Biochemist: What surface does the binder cover on our target, aminoacyl carrier protein 2 from Candidatus Venteria ishoeyi?

The target sequence is: MSFNQTEIQTQVNQILASFIQKATGWEGELDPETSLINGGLIDSLSLVNVVVALQQNFSIEIGIPEITLENFDTLNAIYQMIENKLGVGCAVCEFSFF

The starting minibinder, 79 residues long, is: SRAKIRELEDAFRRAMDYIRKGERKNAALTLAATLHVIAEMDEELGREIEAVTPRPDLTLEDKRRAAKRSLARLKAKAQ

Structure prediction before any mutation:
């Protein structure tokens, strides 16, 4: 039903790490600023599977217009998108879209 | 459904716009996402394809593990 920011980021990390480990064999921690798609860690087809996993895990819907580099190229971008969809975070966080 | 067809039409237009702008990765992401929508539209056909197409072992291994657990439980009860 509800998630806090720590739970969201932990679960996003787990989902992304699982896909990256499967694709590359890397088991290390992912830097939240690491480029996932432009950096070649996740290709476009694998990202669709990531989107499905995120939708199921958080019970949210992610539309095709939202599947962009701006939203998915880093863990930080993914956190922000999920937090926005769940309404998690403070009002200050939503002001960042001025 | 008709809503999903409109979603696909919009996605193809967005992908063509990305291509015209030279944003190849965004075009690829957009087109890859349409495959998911197509699979949902053809849920019955997609299930038939999955039944005859070899799947990644992820689901089969889970089912085999569950079956082994069930057999172990039955064996314990029979004792």

Structural biologist: A largely hydrophobic patch of helices and a loop. The binder's second helix lies across target residues including Ser44, Leu45, Leu47, Val48, Ile64 and Leu69, while its first helix meets Ile64 and Pro65. The structures and binding outcomes we discuss are all computed predictions, not measurements. Each candidate is compared with its parent, the best design so far.

Biochemist: The binder's Ala11, in the first helix, rests against target Ile64. How would you describe the impact of A11V on binding?

Structural biologist: Negative, by the prediction, so alanine stays. The candidate cannot be placed on the target with confidence. Valine's branched side chain may need more room than this spot offers.

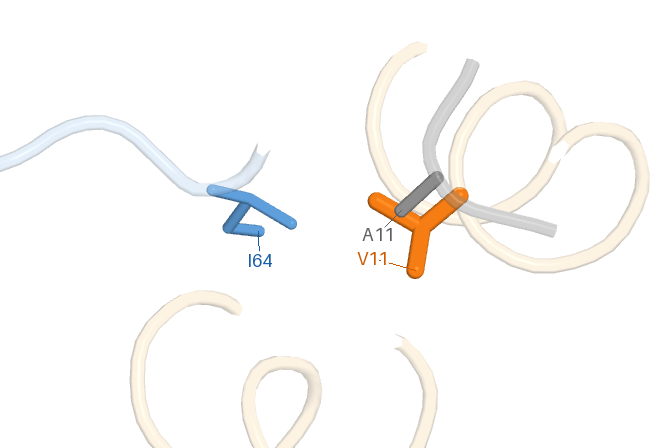
A11V beside target Ile64, with the old side chain gray, the new one orange and the target blue, as in all the close-ups. Throughout, dashed lines are the polar contacts of just the one model drawn; the description keeps to bonds found in a majority of the models.

Biochemist: Lys68, in the binder's fourth helix, makes no lasting contact with the target. Would K68E disrupt binding?

Structural biologist: No, it greatly enhances predicted binding, and this candidate becomes the parent. Glu68 makes no lasting contact either, while binder Glu7 loses its packing against target Ile64, and binder Ala32 against Leu45. The contacts don't explain the gain. Reversing the charge might suit a target that is acidic overall.

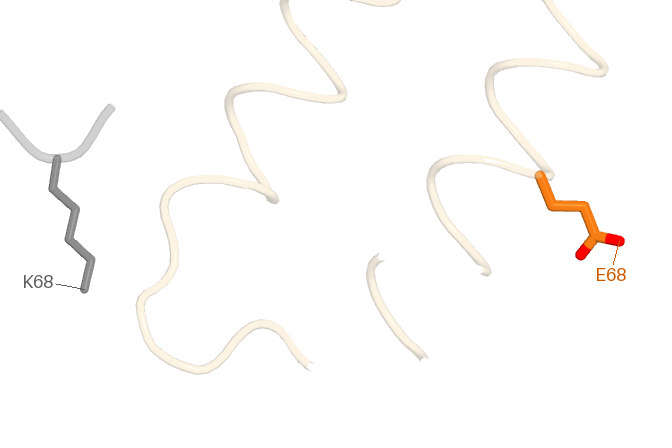
K68E, with the old binder overlaid on the new pose and no target residue close enough to draw.

Biochemist: Leu29, in the binder's second helix, nestles among target Ile37, Ser44, Leu47, Thr68 and Leu69. Would L29Q bind better or worse than the parent?

Structural biologist: Far worse, as modelled, and no reliable arrangement of the complex emerges. Glutamine is similar in size, but its polar amide probably fares badly in such a greasy pocket.

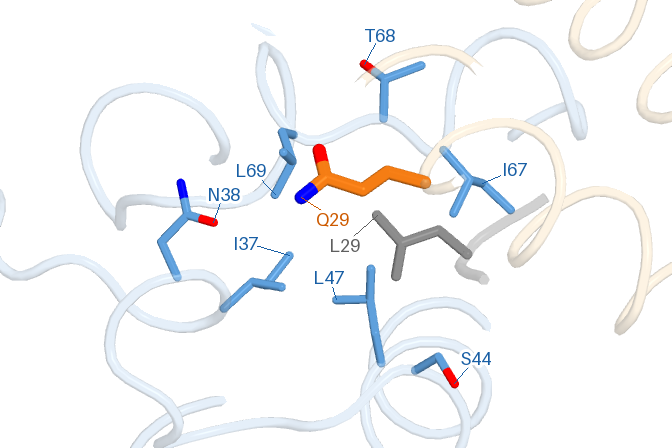
L29Q overlaid on the parent's pose, among target residues including Ile37, Ser44, Leu47 and Leu69.

Biochemist: Next door, binder Thr30 only grazes target Ile64 and Ile67. Tighter or looser binding after T30R?

Structural biologist: Looser, the prediction says. Arg30 does lie against Ile64, but binder Arg14 loses its contact with target Pro65. A long, charged side chain may fit awkwardly beside these hydrophobic residues and disturb its neighbours.

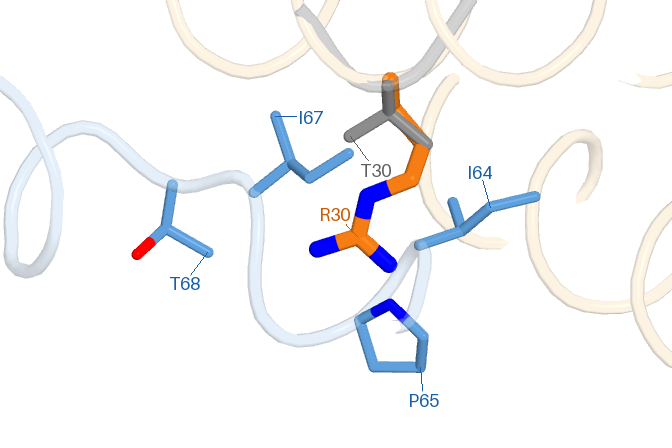
T30R with target Ile64, Pro65, Ile67 and Thr68.

Biochemist: Lys63, in the binder's fourth helix, brushes target Ser44. Should I prioritize K63M when choosing which binders to make?

Structural biologist: Yes, predicted binding rises, and the swap joins K68E in the parent. Met63 lightly touches Ser44 and Leu45, and binder Ala32 regains its packing against Leu45. An uncharged, flexible side chain is plausibly a better neighbour for that target leucine.

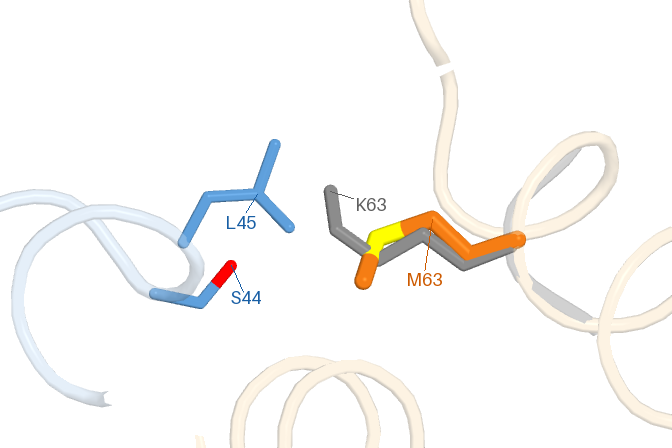
K63M beside target Ser44 and Leu45.

Biochemist: Asn26, in the binder's second helix, sits against target Leu69 and hydrogen-bonds to its backbone. Will the target be bound less tightly after N26R?

Structural biologist: Yes, less tightly, as computed. Arg26 still touches Leu69 and forms a salt bridge with target Glu70, but the hydrogen bond disappears. Binder Arg14, Lys25 and Leu29 also lose contact with target Pro65, Leu69 and Ile37, respectively. The short asparagine probably helps seat the helix in a way the salt bridge cannot replace.

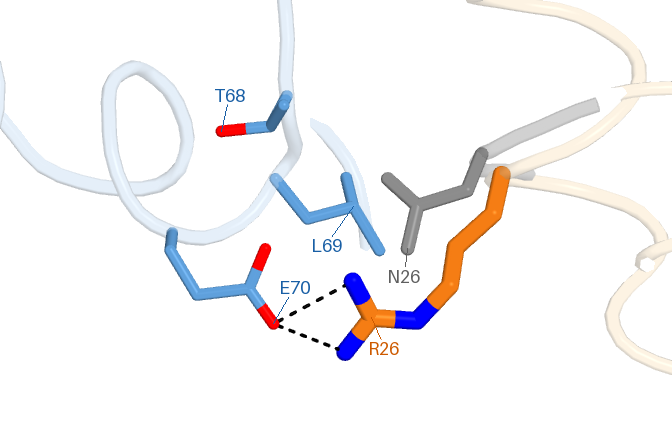
N26R with target Thr68, Leu69 and Glu70.

Biochemist: Thr53, in the binder's third helix, just reaches target Leu45. What impact does T53Y have?

Structural biologist: Negligible, according to the prediction, so the parent stands. Tyrosine makes fuller contact with Leu45, but covering more of that residue apparently adds little.

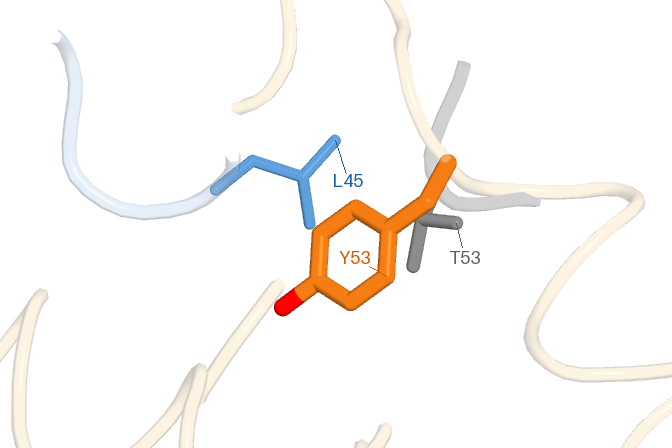
T53Y beside target Leu45.

Biochemist: The binder's Val37, in the second helix, leans on target Ile64. Would V37I disrupt binding?

Structural biologist: No, modelled binding looks undisturbed. The new isoleucine keeps that contact, and binder Asn26 gains one with target Thr68. Either branched hydrophobic residue seems to serve, so valine remains.

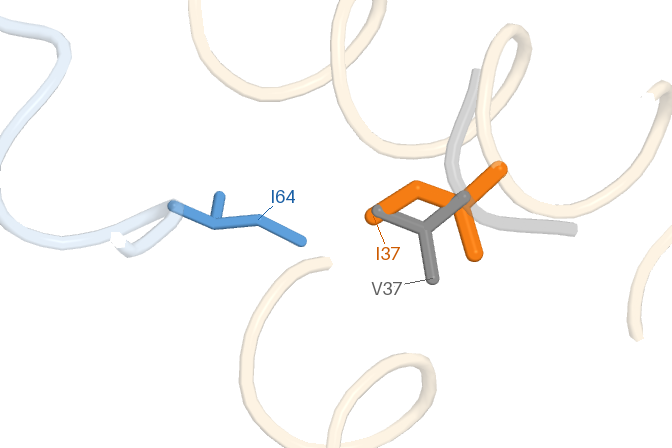
V37I beside target Ile64.

Biochemist: Back to binder Leu29, surrounded by target Ile37, Ser44, Leu47, Thr68 and Leu69. Would L29E bind better or worse than the parent?

Structural biologist: Much worse, by the prediction, with no trustworthy placement on the target. Burying a carboxylate means stripping away its water, and this pocket probably offers little in return. Since neutral glutamine also suffers, polarity itself looks like the problem.

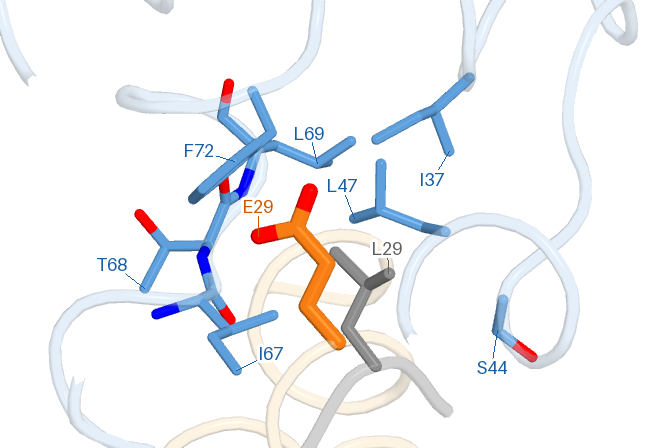
L29E overlaid on the parent's pose, among target residues including Ile37, Leu47, Leu69 and Phe72.

Biochemist: Pro54, in the binder's third helix, has no consistent contact with the target. Tighter or looser after P54S?

Structural biologist: Tighter, as predicted, and the swap is carried forward with K68E and K63M. Serine doesn't engage the target either, so the contacts offer no explanation. Replacing proline frees the backbone and restores an amide hydrogen, which may help this helix settle.

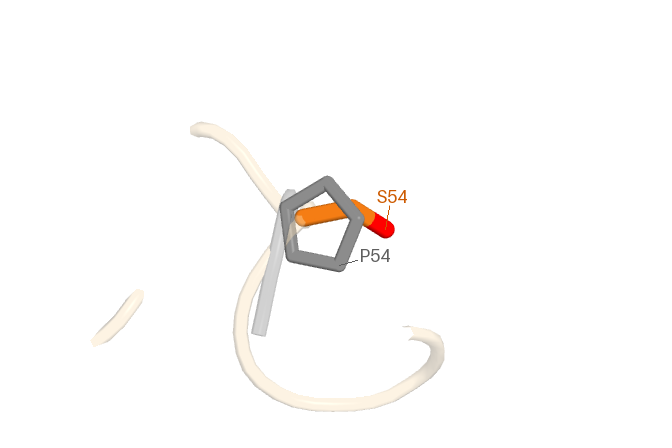
P54S, with no target residue near enough to draw.

Biochemist: Ala28, in the binder's second helix, skims target Ser44. Should I prioritize A28S?

Structural biologist: There's no particular reason to; expected binding is unchanged, and alanine stays. Ser28 hydrogen-bonds to Ser44, while binder Lys25 loses contact with target Asn38. The new bond may merely replace ones the serines would make with water.

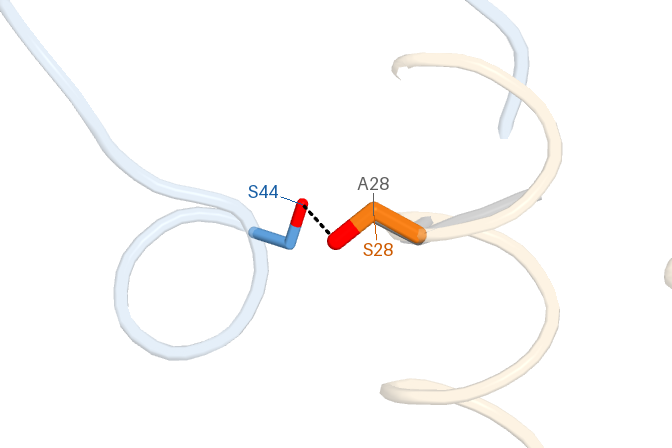
A28S beside target Ser44.

Biochemist: Leu8, in the binder's first helix, has only glancing contact with target Ile64. Will the target be held less tightly after L8Y?

Structural biologist: No, about equally tightly in the prediction, so the parent is unchanged. Tyrosine also just grazes Ile64, suggesting that its ring is accommodated without adding much to the interface.

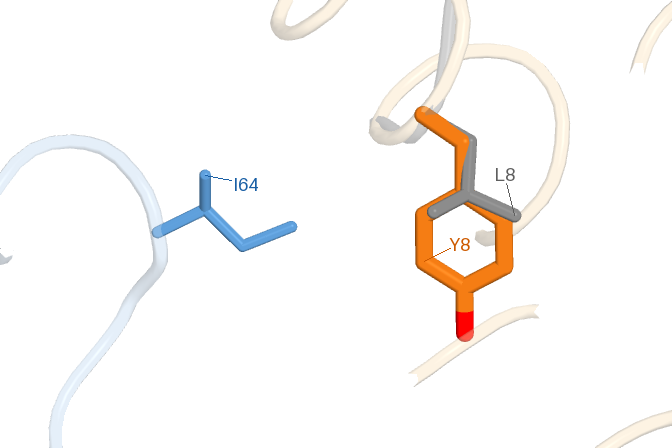
L8Y beside target Ile64.

Biochemist: L29F puts an aromatic ring where the binder's leucine meets target Ile37, Ser44, Leu47, Thr68 and Leu69. How would you describe its impact?

Structural biologist: Negative, as computed. Phe29 keeps Leu47, Thr68 and Leu69, but trades Ile37 and Ser44 for target Val48, Ile67 and Phe72. Binder Leu8 and Ala33 gain packing against target Ile64 and Ile67, respectively. However, binder Ala11 leaves Ile64, Arg14 leaves target Pro65, and Asn26 loses its bond to the target backbone. I infer that the ring suits the pocket's chemistry, but its bulk shifts the binder.

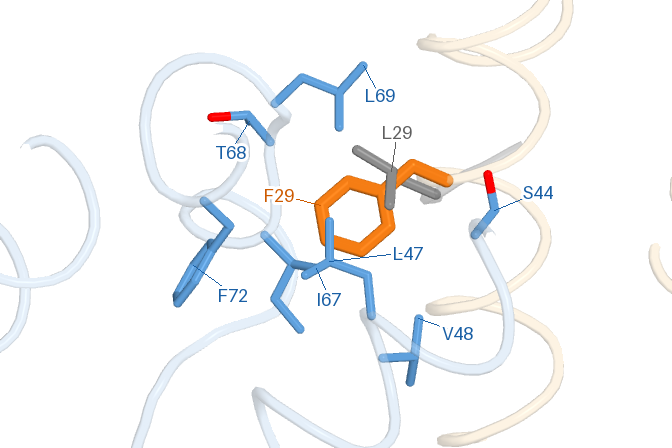
L29F among target residues including Leu47, Val48, Ile67, Leu69 and Phe72.

Biochemist: Leu58, in a binder loop, lightly touches target Leu45. Would L58V disrupt binding?

Structural biologist: No, predicted binding holds steady, and the swap isn't adopted. Valine brushes Leu45 too, while binder Leu29 gains packing against target Ile67, and binder Met63 against Leu45. This loop position seems peripheral enough to accept a shorter side chain.

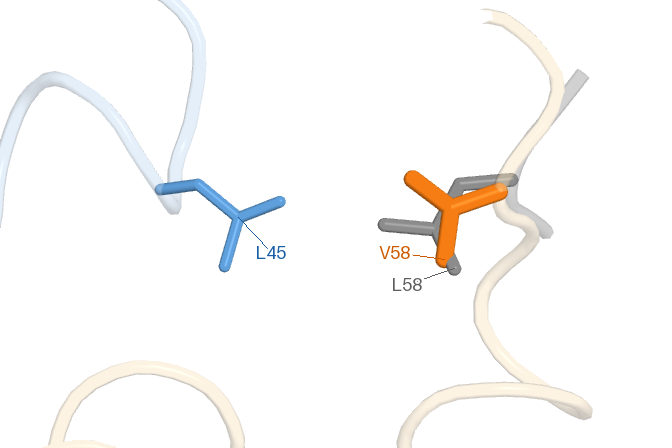
L58V beside target Leu45.

Biochemist: Thr34, in the binder's second helix, scarcely reaches target Ile64. Would T34W bind better or worse than the parent?

Structural biologist: Far worse, the prediction says. Tryptophan's contact with Ile64 is just as slight, so the contacts don't account for the drop. Its large ring might crowd the binder's own helices.

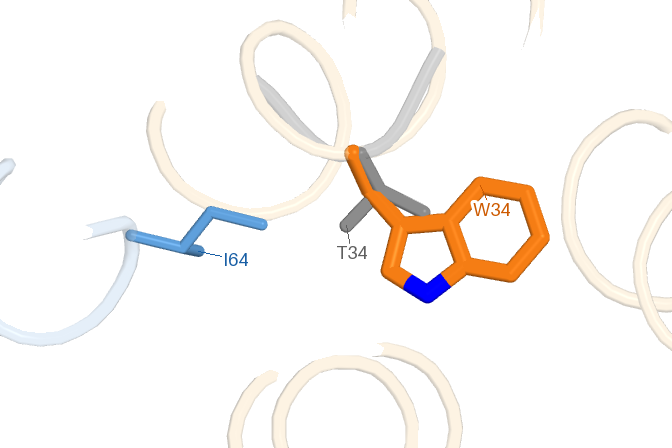
T34W beside target Ile64.

Biochemist: Return to binder Ala11, against target Ile64. Tighter or looser binding after A11F?

Structural biologist: Much looser, as modelled, and the candidate has no dependable bound position. Together with valine, this suggests a close fit where extra bulk is unwelcome even when it is hydrophobic.

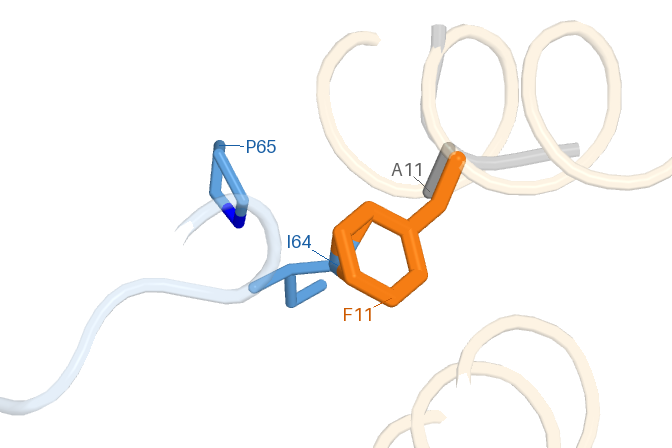
A11F with target Ile64 and Pro65.

Biochemist: Arg14, in the binder's first helix, lies against target Pro65. Does R14K deserve priority?

Structural biologist: Not particularly; computed binding is about the same, so arginine stays. Lysine keeps the charge but makes no persistent target contact. The Pro65 contact therefore seems dispensable, and its loss alone is unlikely to explain the earlier setbacks.

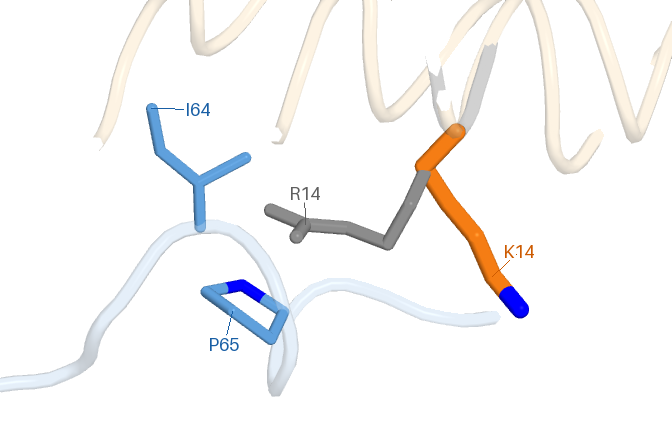
R14K with target Ile64 and Pro65.

Biochemist: Consider binder Leu8 again, at the fringe of target Ile64. Will binding be less tight after L8F?

Structural biologist: No, it is expected to be about as tight, and leucine remains. Phenylalanine does settle against Ile64, more fully than tyrosine, yet extra packing from this position appears to buy little.

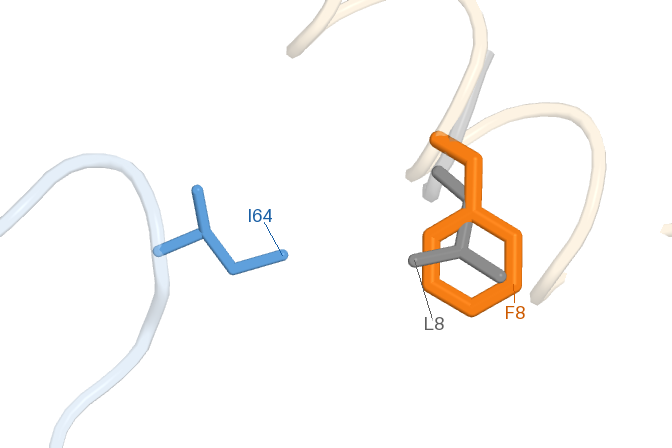
L8F beside target Ile64.

Biochemist: R14M removes the charge from the binder residue resting on target Pro65. How would you describe that impact?

Structural biologist: Negligible, by the prediction, so the parent stands. Methionine preserves the contact with Pro65, presumably much as arginine's hydrocarbon stem does. Positive charge seems unnecessary here.

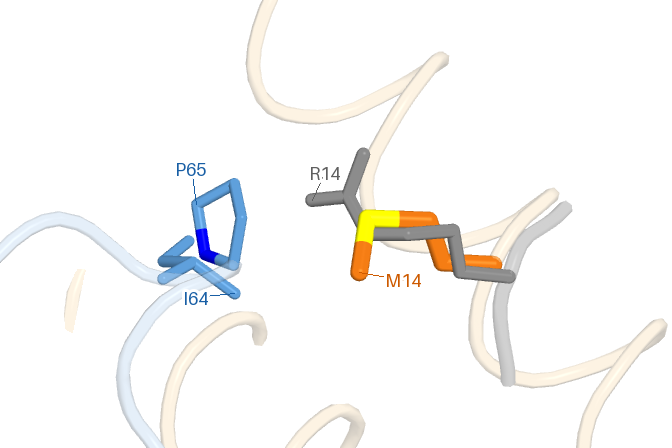
R14M with target Ile64 and Pro65.

Biochemist: Which design comes out best overall?

Structural biologist: The one carrying P54S, K63M and K68E. It is predicted to bind far better than the starting design, and its interface is modelled with confidence.

Its sequence is: SRAKIRELEDAFRRAMDYIRKGERKNAALTLAATLHVIAEMDEELGREIEAVTSRPDLTLEDMRRAAERSLARLKAKAQ

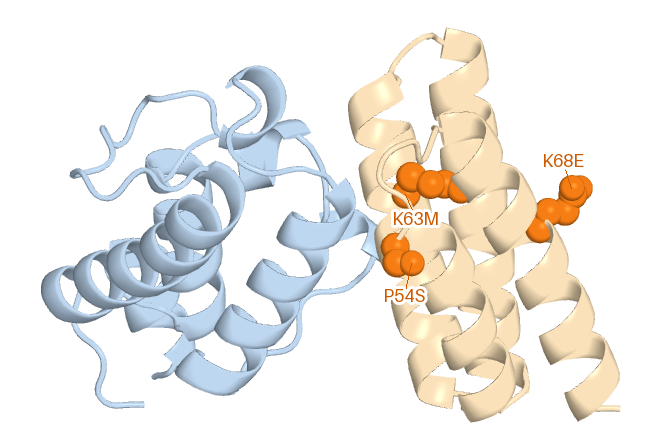
The whole final complex, with the target pale blue, the binder pale orange and the side chains that differ from the start as orange spheres.

Biochemist: So what does this target want from a binder?

Structural biologist: The predictions favor a closely fitted, mostly hydrophobic face built on the binder's second helix. They favor leucine at 29, in the pocket around target Leu47 and Leu69, asparagine at 26 to bond with Leu69's backbone, and a small alanine at 11 against target Ile64. Binder Ala33 and Val37 also cover Ile64, with isoleucine equally acceptable at 37. Binder Lys25 meets target Ile37, Asn38 and Leu69, Ala32 meets Ser44 and Leu45, and His36 meets Val48 and Val52, though no swap tests those positions or Ala33.

Outside that core, the predictions favor methionine at binder position 63, serine at 54 and glutamate at 68, despite little or no direct contact. Positions 8, 14, 28, 53 and 58 tolerate the swaps tried without benefiting. What they argue against is a polar, charged or aromatic replacement at 29, extra bulk at 11, tryptophan at 34, and arginine at 26 or 30, even when the swap brings new contacts.